A binder at this site on 7,8-dihydroneopterin aldolase from Alteromonadaceae faces a mixed chemical surface. Glutamates, which need water or polar partners, lie on a helix beside alanines that offer only small nonpolar patches, and the adjoining loop presents backbone and hydroxyl groups.

Target: MQQIFIEGLSVPTLIGVYDWERTQQTILIMDLLIDADLTQAMTSDDVNHTIDYAAVAECVKEIGAATSFELLEALSKAIVDALCARFPVQKLVLKIEKPGILPDAQKVGIQITHEVRA

Starting antibody Fv: VH: QVQLVQSGAEVKKPGASVKVSCKASGYTFTDFYLNWMRQAPGQGLEWMGWIDPKDGKTTYADKFQGRVTFTLDTSISTAYMELSRLRSDDTAVYYCARAKNPKVKGMIEYWGQGTLVTVSS VL: DVVMTQSPLSLPVTLGQPASISCRSSQSLTSKYGLIYLHWYLQKPGQSPQLLIYLASYRDSGVPDRFSGSGSGTDFTLKISRVEAEDVGVYYCMQDLGDRGTFGQGTKLEIK

The two are predicted to dock like this:
């Protein structure tokens, strides 16, 4: 079992419940940790035999651009569902951070762990 | 709150042109695409095209290419649709509508009230 | 252009019963990154259309949870689990993948 990771991915989206949040995008920072079986790619050196992290990043960014959820939890579920439908994900850890929203904290956010079960 | 308020009903003769206005409020006008649709009496919705209000780039449905022009006046947050060489089958309610999210062209969420254009000889 | 075909075109339903509307596209509506650019609208009598479902399966804000969307590739379905009187109107699917949008012909839902 191997892991692919993406750290610090900038994802603009309409997110939040306040009126000002509904009319302008917030740039969220996301970390993804993906467990998958990558043994074929390890011998073939072929991007088509692994999880294409560029495609993952673009899928996440497209979801952010095309949705306008109020809650980080709803956005995270949409991302998890889309990635699991498109890629051979066995486990996904997704962390979503909203920088600068709370005065005495650098960021607030959520972290979701999703496992595909047999 | 997002609002799109359209100009009033118009009666035109065949061969004339019509220009429908759509005044936007409650959001940053240049951040969201606007779409134009029409609906003939008793008929379904028909997509006419969209305009990017940031730079004025347009895409028109093939059926209207060469007859329709979308324009903007960003200083008053207003979009315009002009349809020329009118025929009786252009009689319809014309709608402007805003995309749900910035930089998304369609995914239309906010609709104007519609403008009835009647073309009769 | 992408052709959107709805069925049925007329849908009489008994109050409280489920309803299902089909939409088929002439091309896949899945973006290269996996999003499905298929949306559902309801136009109630005398009103402007309103968005119900976007990206095949997400309910717009304020849409009751008795509405659900599903499908992939070229085949899509809108379901109403229990039809209410306020659900009467014409339902449209619409695609906006790529450069041009296209509506289906509409499905008129009536209470019988």
């Amino acid at each position: 079992m191997q892991q692919i990771f993406i750290e610090g991915l900038s994802v603009p989206t309409l997110i939040g419940v306040y009126d000002w949040e509904r009319t302008q995008q917030t740039i969220l920072i996301m970390d993804l940790l993906i467990d998958a079986d990558l043994t074929q790619a390890m011998t073939s050196d072929d991007v088509n035999h692994t999880i294409d992290y560029a495609a993952v990043a673009e899928c996440v960014k497209e979801i952010g651009a095309a949705t306008s959820f109020e809650l980080l939890e709803a956005l995270s579920k949409a991302i998890v569902d889309a990635l699991c439908a498109r890629f051979p994900v066995q486990k996904l850890v997704l962390k979503i951070e909203k920088p600068g929203i709370l005065p005495d904290a650098q960021k607030v956010g959520i972290q979701i762990t999703h496992e595909v079960r047999a | 709150q997002v609002q799109l308020v359209q100009s009033g009903a118009e009666v035109k003769k065949p061969g004339a042109s019509v220009k429908v206005s759509c005044k936007a409020s409650g959001y940053t006008f240049t951040d969201f695409y606007l779409n134009w649709m029409r609906q003939a009496p008793g008929q379904g919705l028909e997509w006419m095209g969209w305009i990017d209000p940031k730079d004025g780039k347009t895409t028109y449905a093939d059926k209207f290419q060469g007859r329709v022009t979308f324009t903007l006046d960003t200083s008053i947050s207003t979009a315009y649709m002009e349809l020329s060489r009118l025929r009786s089958d252009d009689t319809a309610v014309y709608y402007c509508a805003r995309a749900k999210n910035p930089k998304v062209k369609g995914m239309i969420e906010y609709w104007g009230q519609g403008t009835l254009v009647t073309v009769s000889s | 252009d992408v052709v959107m075909t709805q069925s049925p075109l007329s849908l009489p339903v008994t109050l409280g019963q489920p309803a299902s509307i089909s939409c088929r596209s002439s091309q896949s509506l899945t973006s290269k990154y996996g999003l499905i650019y298929l949306h559902w609208y309801l136009q109630k009598p005398g009103q402007s259309p309103q968005l119900l479902i976007y990206l095949a399966s997400y309910r717009d804000s304020g849409v009751p949870d008795r509405f659900s969307g599903s499908g992939s590739g070229t085949d899509f379905t809108l379901k109403i689990s229990r039809v209410e009187a306020e659900d009467v109107g014409v339902y449209y699917c619409m695609q906006d993948l790529g450069d041009r949008g296209t509506f289906g012909q509409g499905t008129k839902l009536e209470i019988k």

Binder residues are marked HC (heavy chain) or LC (light chain), and unmarked residues belong to the target. Numbering runs sequentially along each chain. All complexes are computed models, and all outcomes are predictions rather than measurements.

At the start, CDR-H3 lies against the target's A65 to S68, CDR-L1 gathers around E62, and CDR-L2 reaches A66, F69 and A78.

## Trial 1

The variant with HC V104K and LC Y33W shows a predicted gain in affinity. In CDR-H3, valine only grazes A65 and A66, whereas lysine rests against both and forms a salt bridge with E62. In CDR-L1, tryptophan covers E58, C59 and E62 as tyrosine does, but with a broader ring. Either change may outweigh the lost hydrogen bond from LC S31 to E62, and both are carried forward.

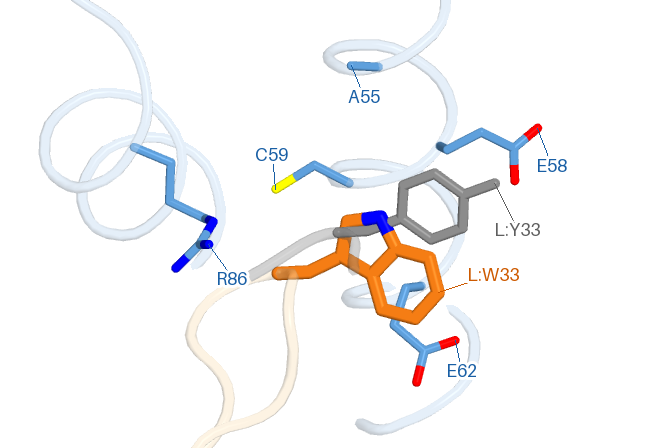
LC Y33W beside E58, C59 and E62, with the old side chain gray, the new one orange and target residues blue. Each close-up shows one of several predicted models, with close polar atoms joined by dashes; the text follows the consensus of the predictions, so the two can differ.

## Trial 2

Relative to the best design so far, HC Y27V and LC K32V make a far poorer predicted binder. The tyrosine only brushes T23, and the lysine hydrogen-bonds to R86 through backbone. A branched valine might disturb CDR-L1, but the variant has no reliable modelled placement to show this.

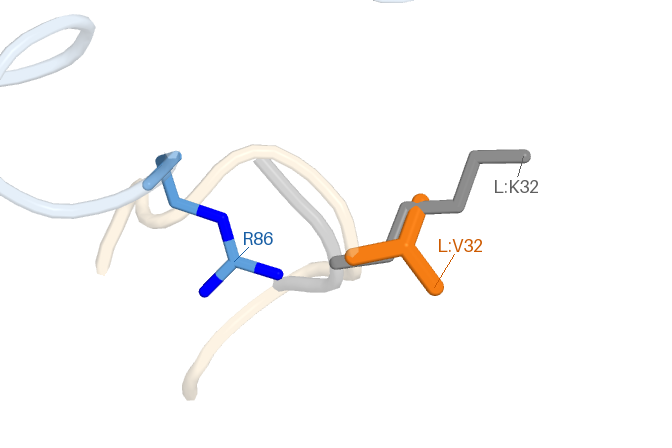
LC K32V near target R86.

## Trial 3

For HC N101T, HC K103F and HC K104T, the prediction is little difference. The asparagine hydrogen-bonds to the backbone of A65, A66 and T67, while threonine keeps only the A65 bond. The salt bridge to E62 also goes. The new phenylalanine meets P12, T13, Q25 and A65, which may compensate. None of these mutations is kept here.

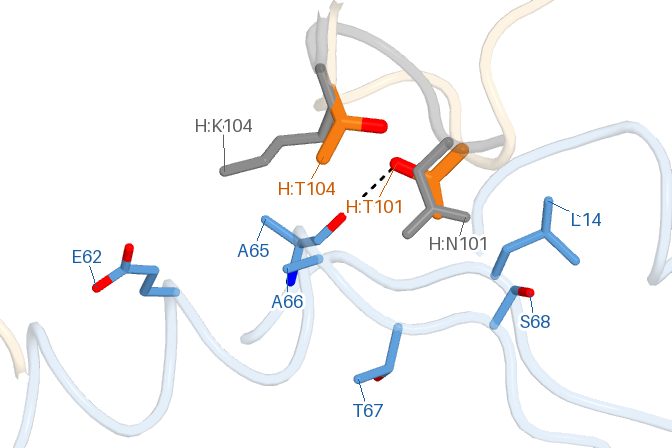
HC N101T and HC K104T beside E62 and A65 to S68.

## Trial 4

With HC K100L, HC M107L and LC W33A, modelled binding deteriorates. HC L100 replaces a hydrogen bond to S68 with simple packing, HC L107 still touches A66, and LC A33 no longer reaches E58. Losing the polar bond, the ring or both could account for the decline.

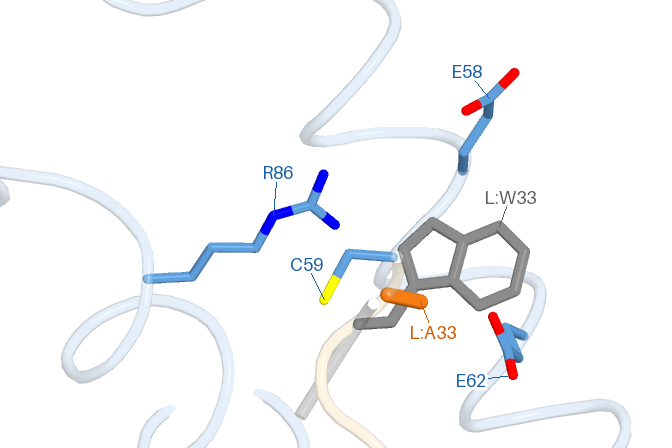
LC W33A beside E58, C59 and E62.

## Trial 5

Incorporating HC K100F, LC K32Y and LC Y54Q is expected to reduce affinity greatly. All three original residues make hydrogen bonds: HC K100 to S68, LC K32 to R86, and the framework residue LC Y54 to the S68 backbone. The resulting complex is too uncertain to reveal which replacement matters.

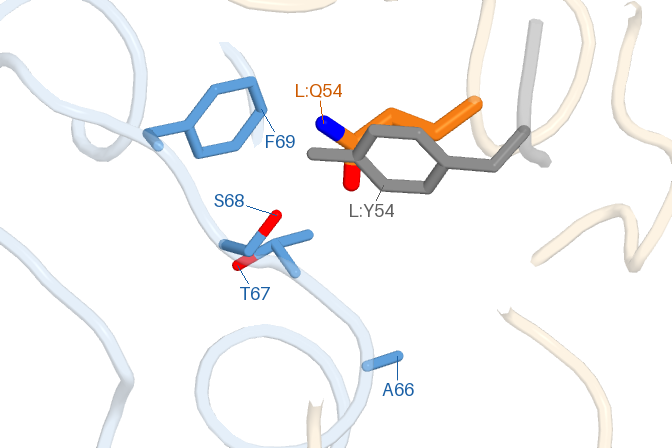
LC Y54Q near T67, S68 and F69.

## Trial 6

When HC G26H, HC F32L and LC Y37Q are tried, predicted binding drops sharply. The two CDR-H1 positions give up only glancing contact with T23. LC Y37 hydrogen-bonds to E62, and glutamine fails to replace that bond, perhaps for lack of reach. This is a plausible cause, although HC N101 also loses its bond to A66.

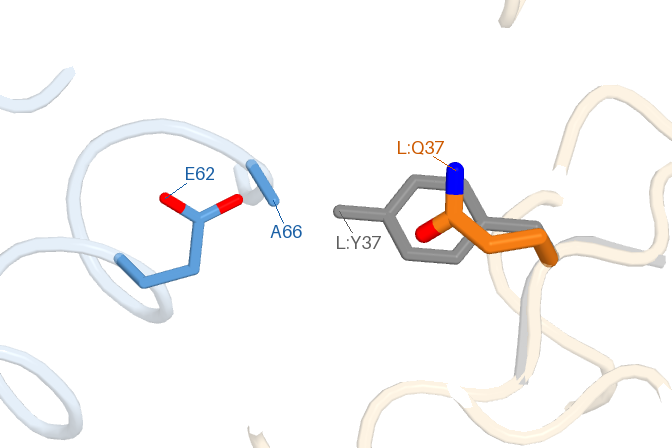
LC Y37Q near E62 and A66.

## Trial 7

The variant with HC N101G and LC W33F shows a large loss in computed affinity. Glycine removes the amide facing the backbone of A65 to T67 and may loosen CDR-H3, while phenylalanine shrinks the ring over E58, C59 and E62. No dependable binding arrangement emerges, so the new contacts are unknown.

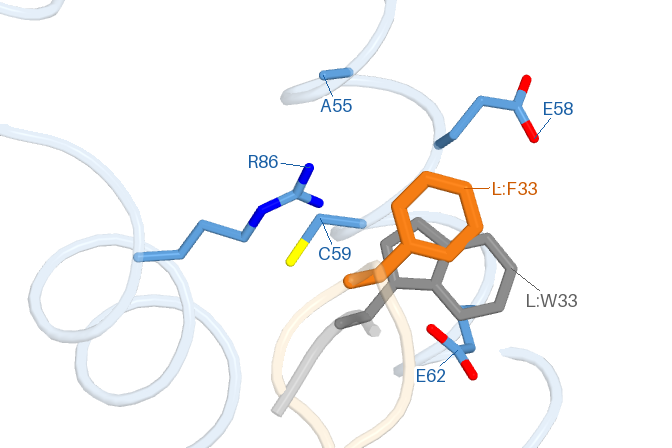
LC W33F beside A55, E58, C59 and E62.

## Trial 8

Compared with the best design so far, HC Y27G, HC K104T and LC L97F make a better predicted binder. Threonine gives up the salt bridge to E62 but stays against A66. Meanwhile LC S31 regains its hydrogen bond to E62 and HC K103 settles against A65, suggesting that neutral partners can serve this glutamate. Neither HC G27 nor LC F97 holds a target contact, so their contribution is unclear. All three are carried forward.

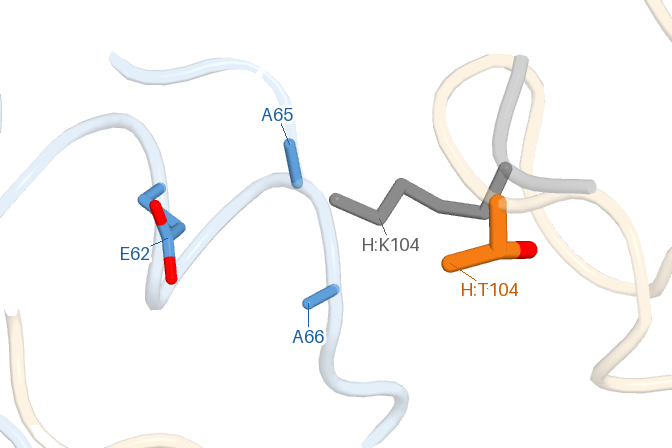
HC K104T beside E62, A65 and A66.

## Trial 9

For HC D31K, HC N101T and LC I36T, the prediction is weaker binding. The new CDR-H1 lysine merely skims T23 and Q24, and LC position 36 stays out of contact. HC T101 keeps the backbone bond to A65 but only leans on T67, where asparagine makes a hydrogen bond. That may explain the result, together with a lost salt bridge between LC K32 and E58.

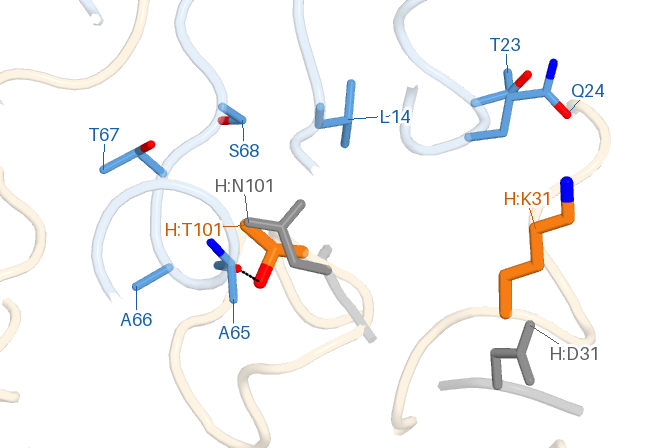
HC N101T and HC D31K with T23, Q24, A65 and T67.

## Trial 10

With HC N101G, LC W33F and LC F97H, modelled binding deteriorates badly. Glycine loses the backbone bonds to A65 and T67. Phenylalanine retains E58, C59 and E62 but misses A55 and F87, which tryptophan reaches in the best design so far. LC position 97 has no lasting contact either way, so the first two mutations are the likelier causes.

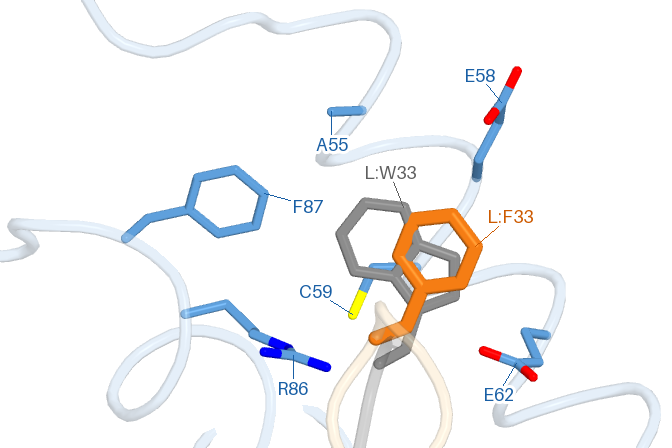
LC W33F among A55, C59, E62 and F87.

## Trial 11

Incorporating HC K103F and LC G98K is expected to leave affinity about the same. Phenylalanine extends the contact from A65 to E62 and A66, while the CDR-L3 lysine finds no partner. The LC K32 salt bridge to E58 disappears, possibly offsetting the added packing. The pair is set aside.

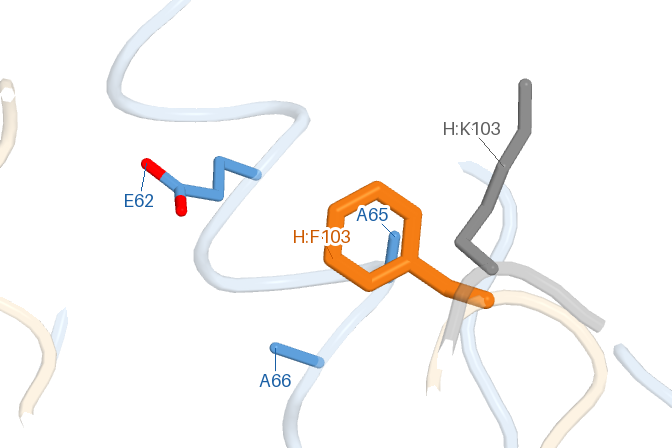
HC K103F beside E62, A65 and A66.

## Trial 12

When HC K103F, LC I36T and LC S57L are tried, predicted binding rises. Phenylalanine covers A65 and A66, a natural match for their methyl groups, where lysine meets only A65. HC N101 gains hydrogen bonds to S68 and the A66 backbone, and LC L55 reaches T67, though the E58 salt bridge is lost.

Neither LC mutation contacts the target steadily. Since HC K103F also appears in two neutral trials, they may help indirectly by shaping their loops. All three are carried forward.

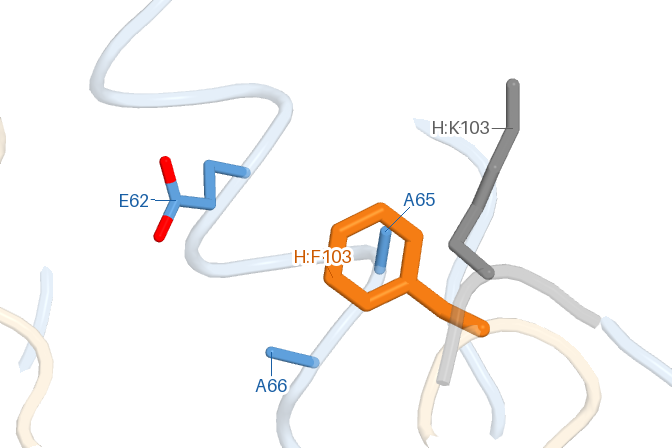
HC K103F with target E62, A65 and A66.

## Trial 13

The variant with HC I108V and LC G101P shows essentially no change in predicted affinity. These CDR-H3 and CDR-L3 positions lack stable target contacts before and after. New contacts elsewhere, including HC F32 against L14, bring no clear benefit, and the best design so far stands.

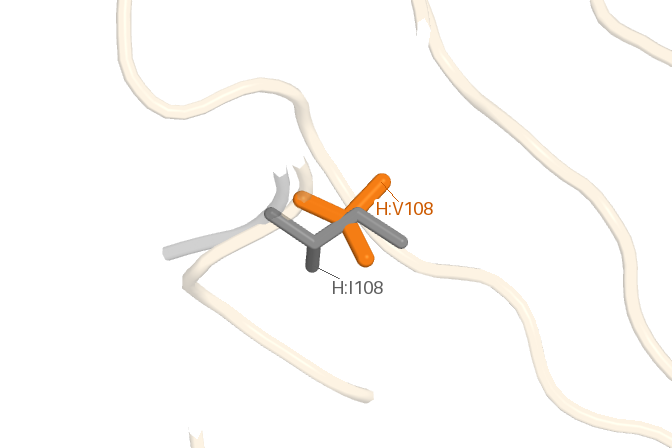
HC I108V, with no target residue close enough to draw.

## Trial 14

Relative to the best design so far, HC N101T, HC T104V and LC W33F make a much poorer predicted binder. HC T101 still touches L14 but loses the hydrogen bonds to A65, A66 and S68. LC F33 loses E62 and F87, while HC V104 keeps A66. Weakening two loops together may explain the size of the fall.

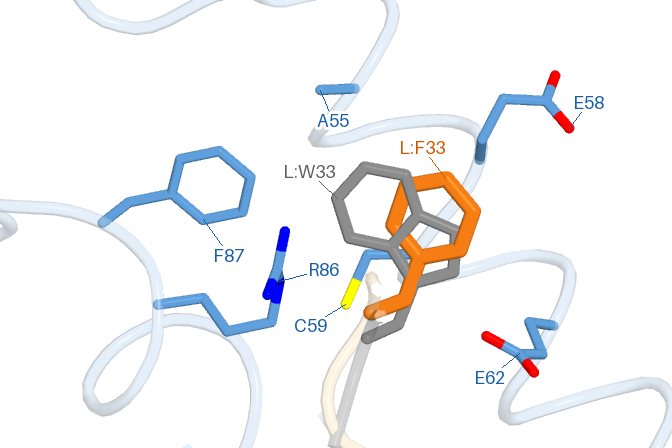
LC W33F with A55, E58, C59, E62 and F87.

## Trial 15

For HC F103K, HC T104V and LC W33Y, the prediction is far weaker binding. Each restores a starting residue. Lysine loses A66, valine retains it, and tyrosine gains a backbone hydrogen bond with R86 but gives up A55 and F87. The reduced nonpolar coverage appears to cost more than the new bond returns.

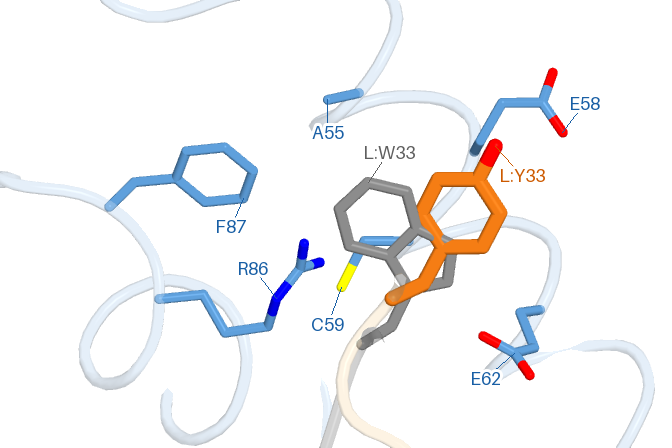
LC W33Y with A55, E62, R86 and F87.

## Trial 16

With HC K100F, HC N101Q and LC Y54D, modelled binding deteriorates severely. Phenylalanine removes a positive charge near R22, which could in principle help. However, glutamine lengthens the side chain bonded to A65, A66 and S68, and aspartate puts a charge where a ring lies against T67. These are only possible causes, as the variant cannot be placed with confidence.

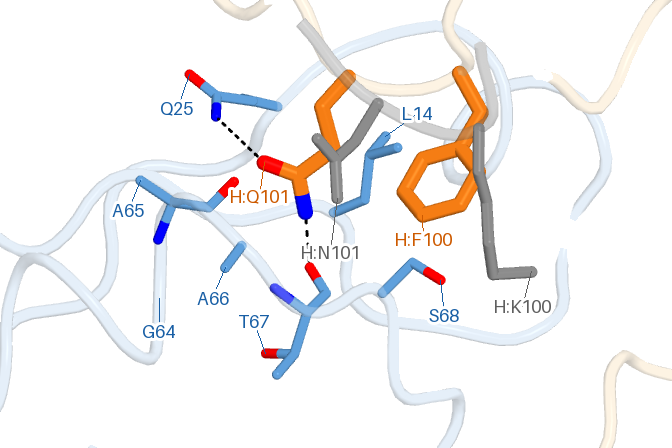
HC N101Q and HC K100F near L14, A65, A66 and S68.

## Trial 17

Incorporating HC N101R and LC Y54F is expected to reduce affinity steeply. Arginine may be too long for the space asparagine occupies by L14, A65 and S68. Phenylalanine removes only the hydroxyl from the ring next to T67. Arginine is the more drastic change, but no trustworthy structure emerges and the two effects cannot be separated.

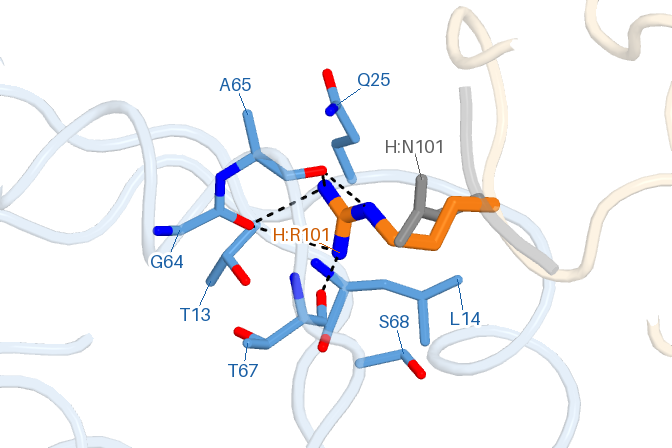
HC N101R near L14, A65, T67 and S68.

## What the target wants

The best design overall comes from trial 12: VH: QVQLVQSGAEVKKPGASVKVSCKASGGTFTDFYLNWMRQAPGQGLEWMGWIDPKDGKTTYADKFQGRVTFTLDTSISTAYMELSRLRSDDTAVYYCARAKNPFTKGMIEYWGQGTLVTVSS VL: DVVMTQSPLSLPVTLGQPASISCRSSQSLTSKWGLTYLHWYLQKPGQSPQLLIYLALYRDSGVPDRFSGSGSGTDFTLKISRVEAEDVGVYYCMQDFGDRGTFGQGTKLEIK

It differs from the start by HC Y27G, HC K103F, HC V104T, LC Y33W, LC I36T, LC S57L and LC L97F. It is predicted to bind far better, with moderate confidence in the modelled interface.

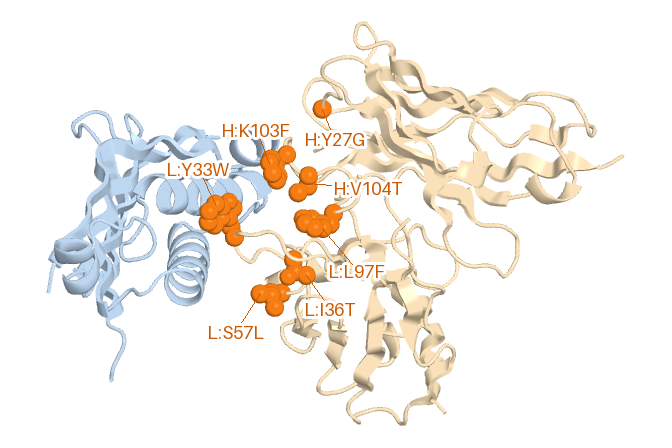
The final complex, with the target pale blue, the binder pale orange and side chains that differ from the start as orange spheres.

Every trial combines mutations, so single-position preferences are inferences. The predictions favor asparagine at HC 101, whose short amide suits the target backbone around A65, and tryptophan at LC 33, which spans A55, E58, C59, E62 and F87. They also favor hydroxyl partners for E62 at LC S31 and LC Y37, and a salt bridge from HC 104 is dispensable. Over A65 and A66, phenylalanine at HC 103 and compact threonine at HC 104 fit well.

The predictions weigh against removing or lengthening the HC 101 side chain, and threonine there is at best neutral in combination. They also discourage shrinking LC W33. Every variant replacing HC K100, LC K32, LC Y37 or LC Y54 fares worse, so the models favor keeping these polar and aromatic supports in place.